# Side-chain replacements in a nanobody against ribosomal protein uS10

The target, small ribosomal subunit protein uS10: MGKQKIRIKLKGFDHKVLDQSAQQIVEALERTGAVISGPVPLPTQIKKYSVIRASFIDKDSQEQFEVRTHKRLIDIVETTSKTIDSLTSLNMPAGVSIDIKL

The starting nanobody, numbered sequentially along its chain: QVQLVESGGGLVQAGGSLRLSCAASGRTDSIFLMAWFRRAPGKEREFVAAIPWEADPTYYTDSVKGRFTISRDHAKNTVSLQMNSLRPEDTAVYYCAALLAFLSPGGKLHSWGQGTRVTVSA

Computed backbone of the complex, before any changes:
Amino acid sequence: MGKQKIRIKLKGFDHKVLDQSAQQIVEALERTGAVISGPVPLPTQIKKYSVIRASFIDKDSQEQFEVRTHKRLIDIVETTSKTIDSLTSLNMPAGVSIDIKL
Amino acid sequence: QVQLVESGGGLVQAGGSLRLSCAASGRTDSIFLMAWFRRAPGKEREFVAAIPWEADPTYYTDSVKGRFTISRDHAKNTVSLQMNSLRPEDTAVYYCAALLAFLSPGGKLHSWGQGTRVTVSA
């Protein structure tokens, strides 16, 4: 078995769905004998937007919206062949994106 | 998205060898790892072997260790499975799969090929 570390970053707009997904992934990977670190929260990315309401054409009456992207980090410190099998069988729910790196 | 096409399946006698190939096309820069799975008649899909696209360690299920070798060729965007000392229990449809390194919400983390049939006669 290799000692390759695998880093999984999860992102989503709904922190409840994100945490649920992160926990499900960790539990699935741990059942394969992998050594897992996390899930650990990463700083939330906040983007703010200004729009003019349709009823008012005046920049002083703008509405502001913010979009929050929540992030979680899971590290696979020690992998097994069953861990790789589990990774290839993962499905992401709507609202969660994933980034996997070595 | 990534498209995968397997080849190299066929009929072989026990103790023989086959080499499977999987050609990847499309967004191949998004591949984290390539894998082979197999499905025998009446059974669930089984992991066989995997190789990361940009790293060295290979992974095998216990029943094929020492007999099967997975390798990759970046220039051809292919992954191969050299199957030696074949046994009748290796009879299955073999599928190539790609695990993607990045995935938008709601998408699938993996792409599958169509499969190639391997039959090992006693």

All structures and binding outcomes here are computed predictions, and none comes from an experiment.

## L99I

Per the model, binding after L99I moves neither up nor down relative to the starting nanobody, our first reference. Binder L99, in CDR3, rests against the target's helical residues L87 and T88, and isoleucine reaches the same partners. The two side chains share their size and hydrophobicity, so this spot appears tolerant of a shift in branching. The reference keeps leucine.

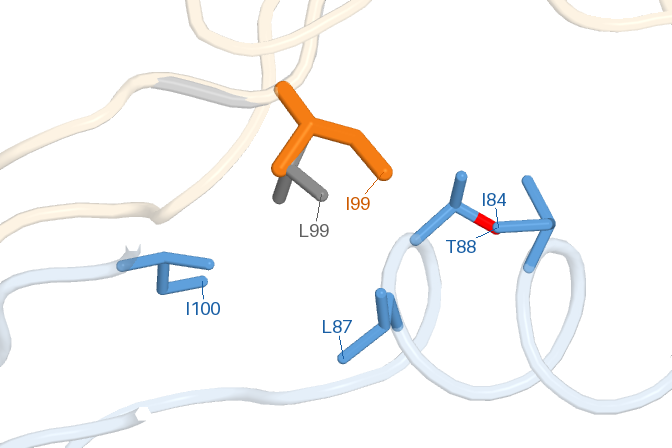
L99I with target I84, L87, T88 and I100, showing the old side chain in gray, the new one in orange and target residues in blue. These views use one predicted model apiece and draw its polar contacts as dashes; the text goes by what most predictions agree on, which may be fewer bonds.

## L33W

L33W is a predicted loss for binding. In the reference, this CDR1 leucine meets I84 on the target's helix, one aliphatic side chain against another. The tryptophan mutant cannot be placed reliably on the target, so its contacts are unknown. A reasonable inference is that the fused indole rings need more room than the site offers. L33 stays.

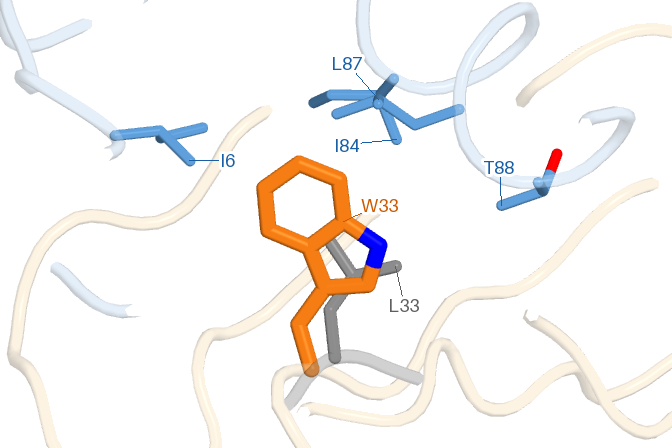
L33W beside target I6, I84, L87 and T88.

## L100A

When binding is computed for L100A, the replacement helps. This CDR3 position only grazes target I100, whether it holds leucine or alanine. Elsewhere, binder L99 loses its contact with target T88, so the contacts do not explain the gain. An effect on the shape of the loop is possible but unproven. The L100A mutant becomes the reference.

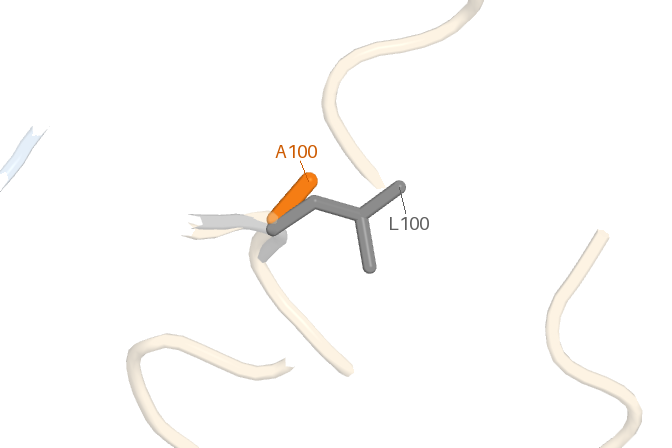
L100A, with no target residue near enough to be drawn.

## Y59A

Y59A likely makes the nanobody a looser binder than the reference. Y59, in CDR2, lies against target I84, while the alanine mutant has no dependable modelled pose. Cutting tyrosine back to a methyl group removes both the ring and its hydroxyl, which probably leaves part of the hydrophobic helix surface uncovered. Tyrosine is retained.

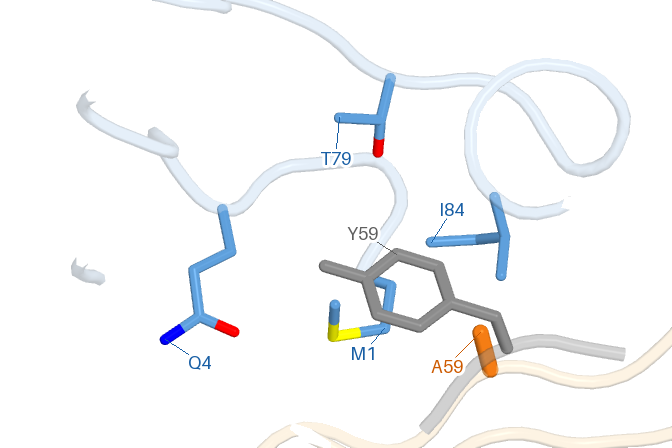
Y59A with target M1, Q4, T79 and I84.

## F32I

Predicted binding by the F32I mutant trails that of the reference by a wide margin. The ring of F32, in CDR1, spans target I6, I100, K101 and L102, bringing together residues from both ends of the target chain. No trustworthy placement emerges for the mutant. Isoleucine is also hydrophobic, so the loss suggests that this site needs the reach and flat face of the ring as well. F32 stays.

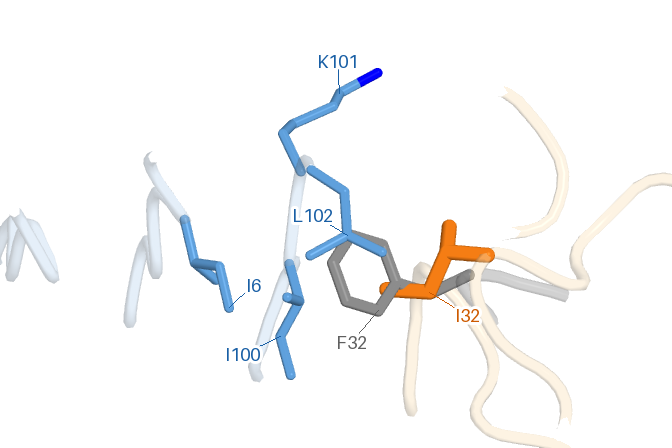
F32I among target I6, I100, K101 and L102.

## A55G

In the model, A55G leaves binding about level with the reference. The methyl group of A55, in CDR2, touches target L102, whereas glycine holds no consistent contact. Elsewhere, binder L99 picks up target I100, and binder H110 gains a hydrogen bond to the backbone of target L90. Either the methyl contributes little or these additions offset its removal. The replacement is not carried forward.

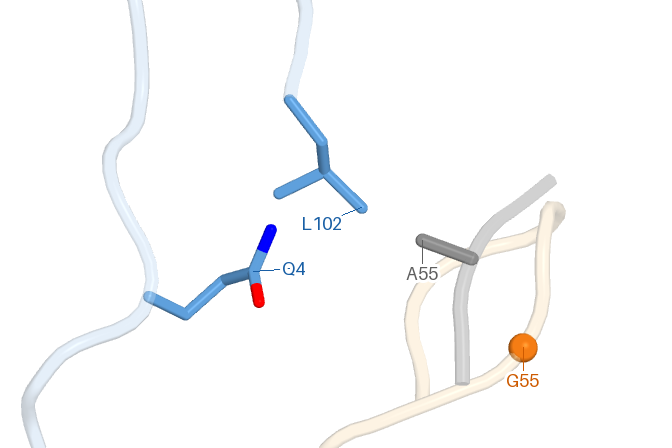
A55G near target Q4 and L102.

## L109V

L109V counts as a loss for computed binding. Binder L109, in CDR3, leans on L90 in a target loop, and the valine mutant's position on the target is uncertain. Valine is a carbon shorter and branches next to the backbone, so it may fall short of a surface that leucine reaches. The reference keeps L109.

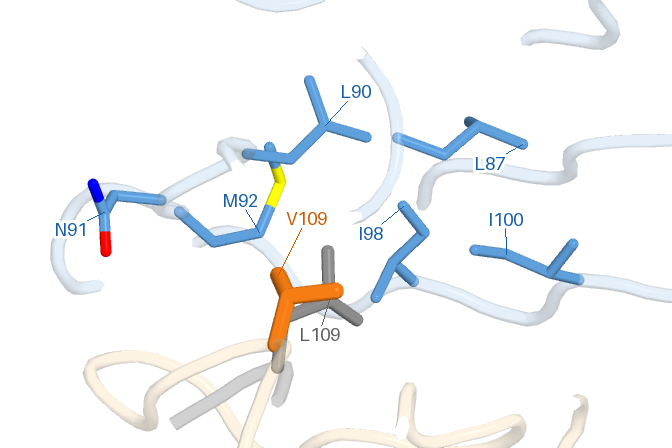
L109V with target L87, L90, N91, M92, I98 and I100.

## A55V

Evaluated against the reference, A55V hurts predicted binding. Alanine here adjoins target L102, but the model does not settle on a bound arrangement with valine. Since glycine is tolerated at this position, the likely difficulty is added bulk: a β-branched side chain could crowd the target's last residue or strain CDR2. Alanine remains.

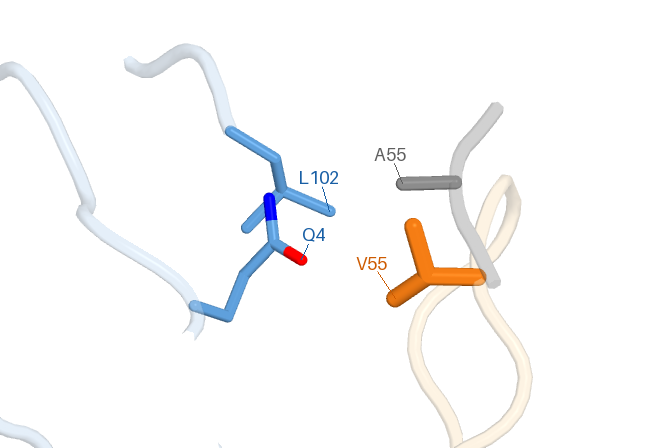
A55V beside target Q4 and L102.

## Y59H

Y59H is expected to give a looser binder than the reference. Tyrosine covers target I84, and whether histidine does so is unclear because the mutant lacks a reliable pose. Histidine keeps an aromatic ring, though a smaller and more polar one. Taken with Y59A, this suggests that the position needs a broad, largely nonpolar face against the helix. Y59 stays.

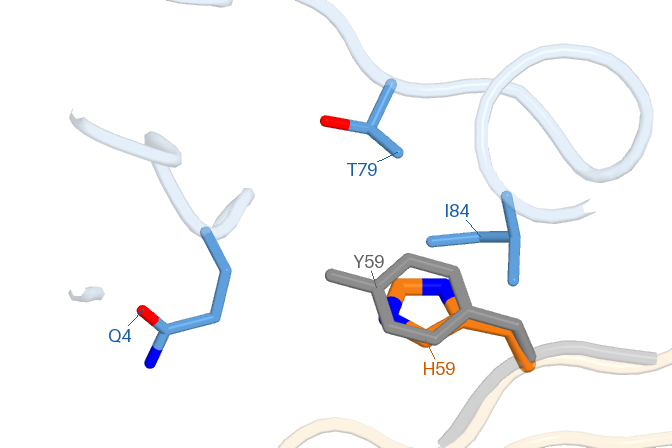
Y59H laid onto the reference's pose, with target Q4, T79 and I84.

## P52F

Modelled binding by the P52F mutant surpasses that of the reference. Proline at this CDR2 position reaches only target L102. Phenylalanine keeps that partner and extends to target Q4, I6 and I84, linking the strand surface to the helix. Binder Y59 also gains a hydrogen bond to target T79, while binder A55 loses touch with target L102.

The ring plausibly fills a mostly hydrophobic space that proline leaves open, next to the patch that binder F32 occupies. P52F joins L100A in the reference.

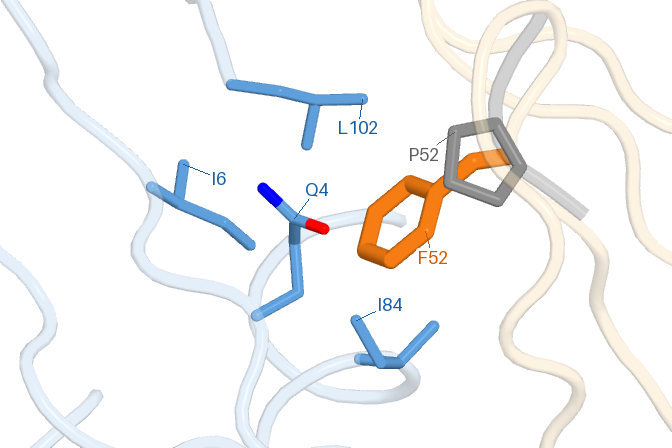
P52F among target Q4, I6, I84 and L102.

## L103V

Per the model, binding moves upward after L103V. Binder L103, in CDR3, contacts target M92 and I98 and forms a backbone-to-backbone hydrogen bond with I98. Valine preserves both interactions with I98 but gives up M92, and the hydrogen bond from binder Y59 to target T79 also disappears.

The contacts alone therefore do not account for the improvement. One possibility is that valine, which favors extended backbone conformations, steadies CDR3 where it pairs with the target's strand. The reference now includes L103V.

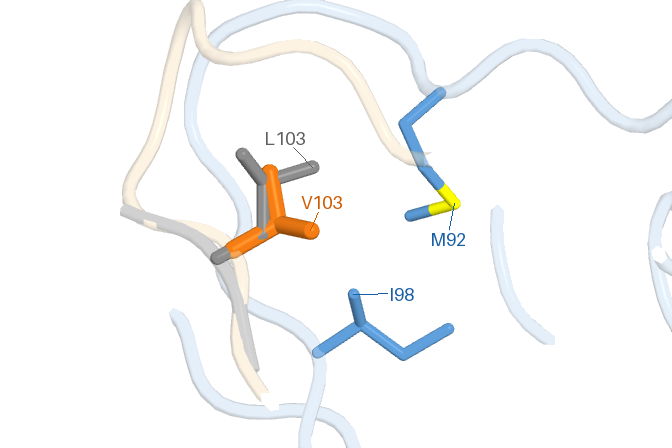
L103V with target M92 and I98.

## F32S

F32S is a large loss for predicted binding. Where phenylalanine sits against target I6, I100, K101 and L102, the small, polar serine only brushes I100 and L102. Binder Y59 regains its hydrogen bond to target T79, which evidently does not compensate. With both an aliphatic and a polar replacement faring far worse, the broad ring looks central to this interface. F32 is retained.

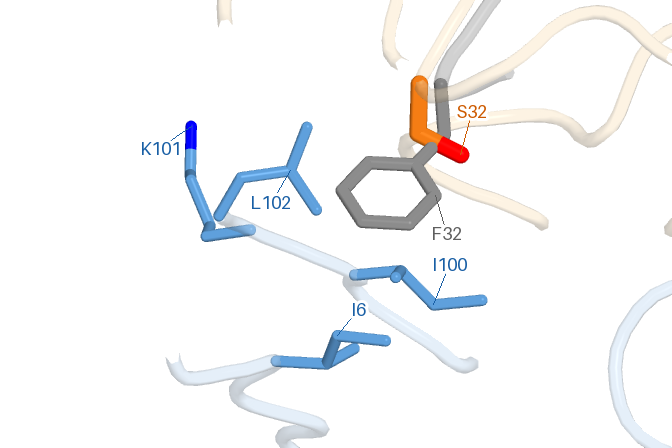
F32S beside target I6, I100, K101 and L102.

## A101G

In the calculation, A101G neither helps nor hurts binding. Binder A101, in CDR3, makes a main-chain hydrogen bond with the main chain of target I100, and glycine makes the same bond. Such pairing uses no side-chain atoms, which probably explains why the methyl group is dispensable. The reference keeps alanine.

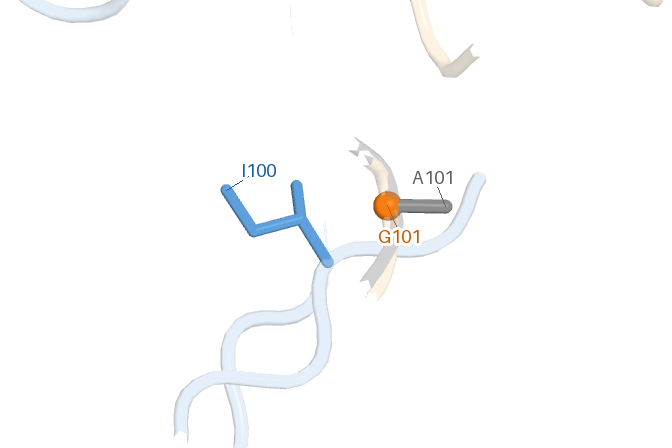
A101G next to target I100.

## H110T

H110T likely makes the nanobody a tighter binder than the reference. Histidine at this CDR3 position rests on target T88 and hydrogen-bonds to the backbone of target T88 and L90. Threonine retains the contact and the bond with T88, but not the bond to L90.

A lost hydrogen bond does not explain a gain. Perhaps the compact threonine serves T88 with better geometry, or has less freedom to lose on binding. H110T is carried into the reference.

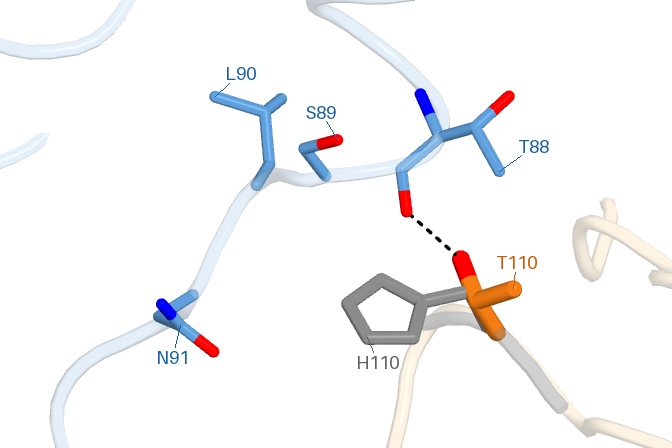
H110T with target T88, S89, L90 and N91.

## L33F

Predicted binding by the L33F mutant resembles that of the reference. Phenylalanine keeps leucine's contact with target I84 and adds target L87, while the binder's framework residue F37 gains target D85. More contact thus need not mean a better design. The site seems to accept a single ring more readily than tryptophan's fused pair, although the two mutants come from different references. Leucine stays.

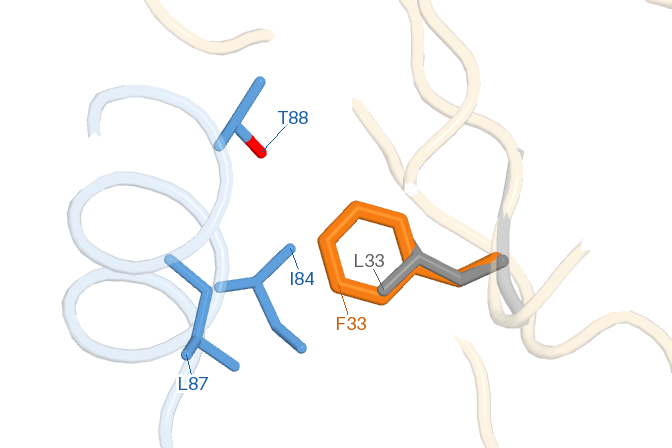
L33F against target I84, L87 and T88.

## A100F

Modelled binding after A100F shows no clear movement either way. Like alanine, phenylalanine at this binder position only skims target I100. Because a large ring is tolerated, the earlier benefit of L100A is hard to attribute simply to reduced bulk, and its cause remains open. The reference keeps A100.

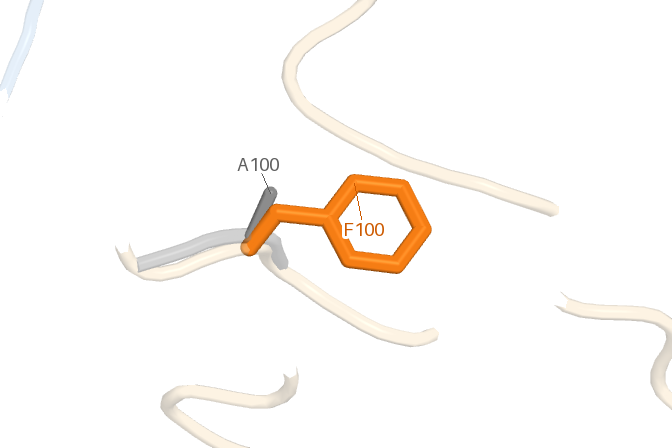
A100F, with no target residue close enough to appear.

## The resulting nanobody

The best design of the series carries P52F, L100A, L103V and H110T. Its predicted binding is far better than that of the starting nanobody, and its interface is modelled with confidence.

Its sequence: QVQLVESGGGLVQAGGSLRLSCAASGRTDSIFLMAWFRRAPGKEREFVAAIFWEADPTYYTDSVKGRFTISRDHAKNTVSLQMNSLRPEDTAVYYCAALAAFVSPGGKLTSWGQGTRVTVSA

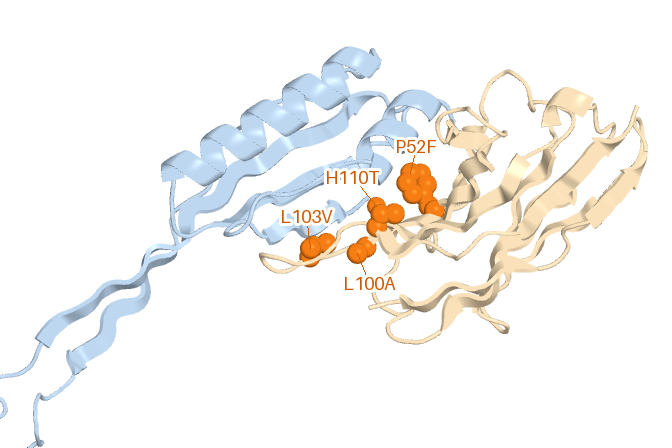
The whole final complex, with the target in pale blue, the binder in pale orange and the side chains that differ from the start as orange spheres.

## What uS10 wants from a binder

The predictions favor aromatic cover for the hydrophobic surface formed by target I6, I84, I100 and L102. Binder F32 is the most sensitive position tested, and F52 shares part of its patch while reaching to the helix. Y59 is preferred there over alanine or histidine. Nearby, position 33 accepts leucine or phenylalanine, and position 99 leucine or isoleucine. The binder's framework residues F37, F47 and W112 also meet the helix, although no mutant tests them.

Along target I98 and I100, the favored designs pair backbone with backbone through binder positions 101 and 103. Alanine or glycine serves at 101, and valine is preferred to leucine at 103. Further along CDR3, the predictions favor leucine at 109 against target L90 and threonine at 110 against target T88. At binder position 100, which hardly meets the target, alanine outranks leucine and phenylalanine does about as well as alanine.

The replacements to avoid, by these predictions, are those that remove the ring at binder position 32, shrink the side chain at 59 or 109, or put tryptophan at 33 or valine at 55.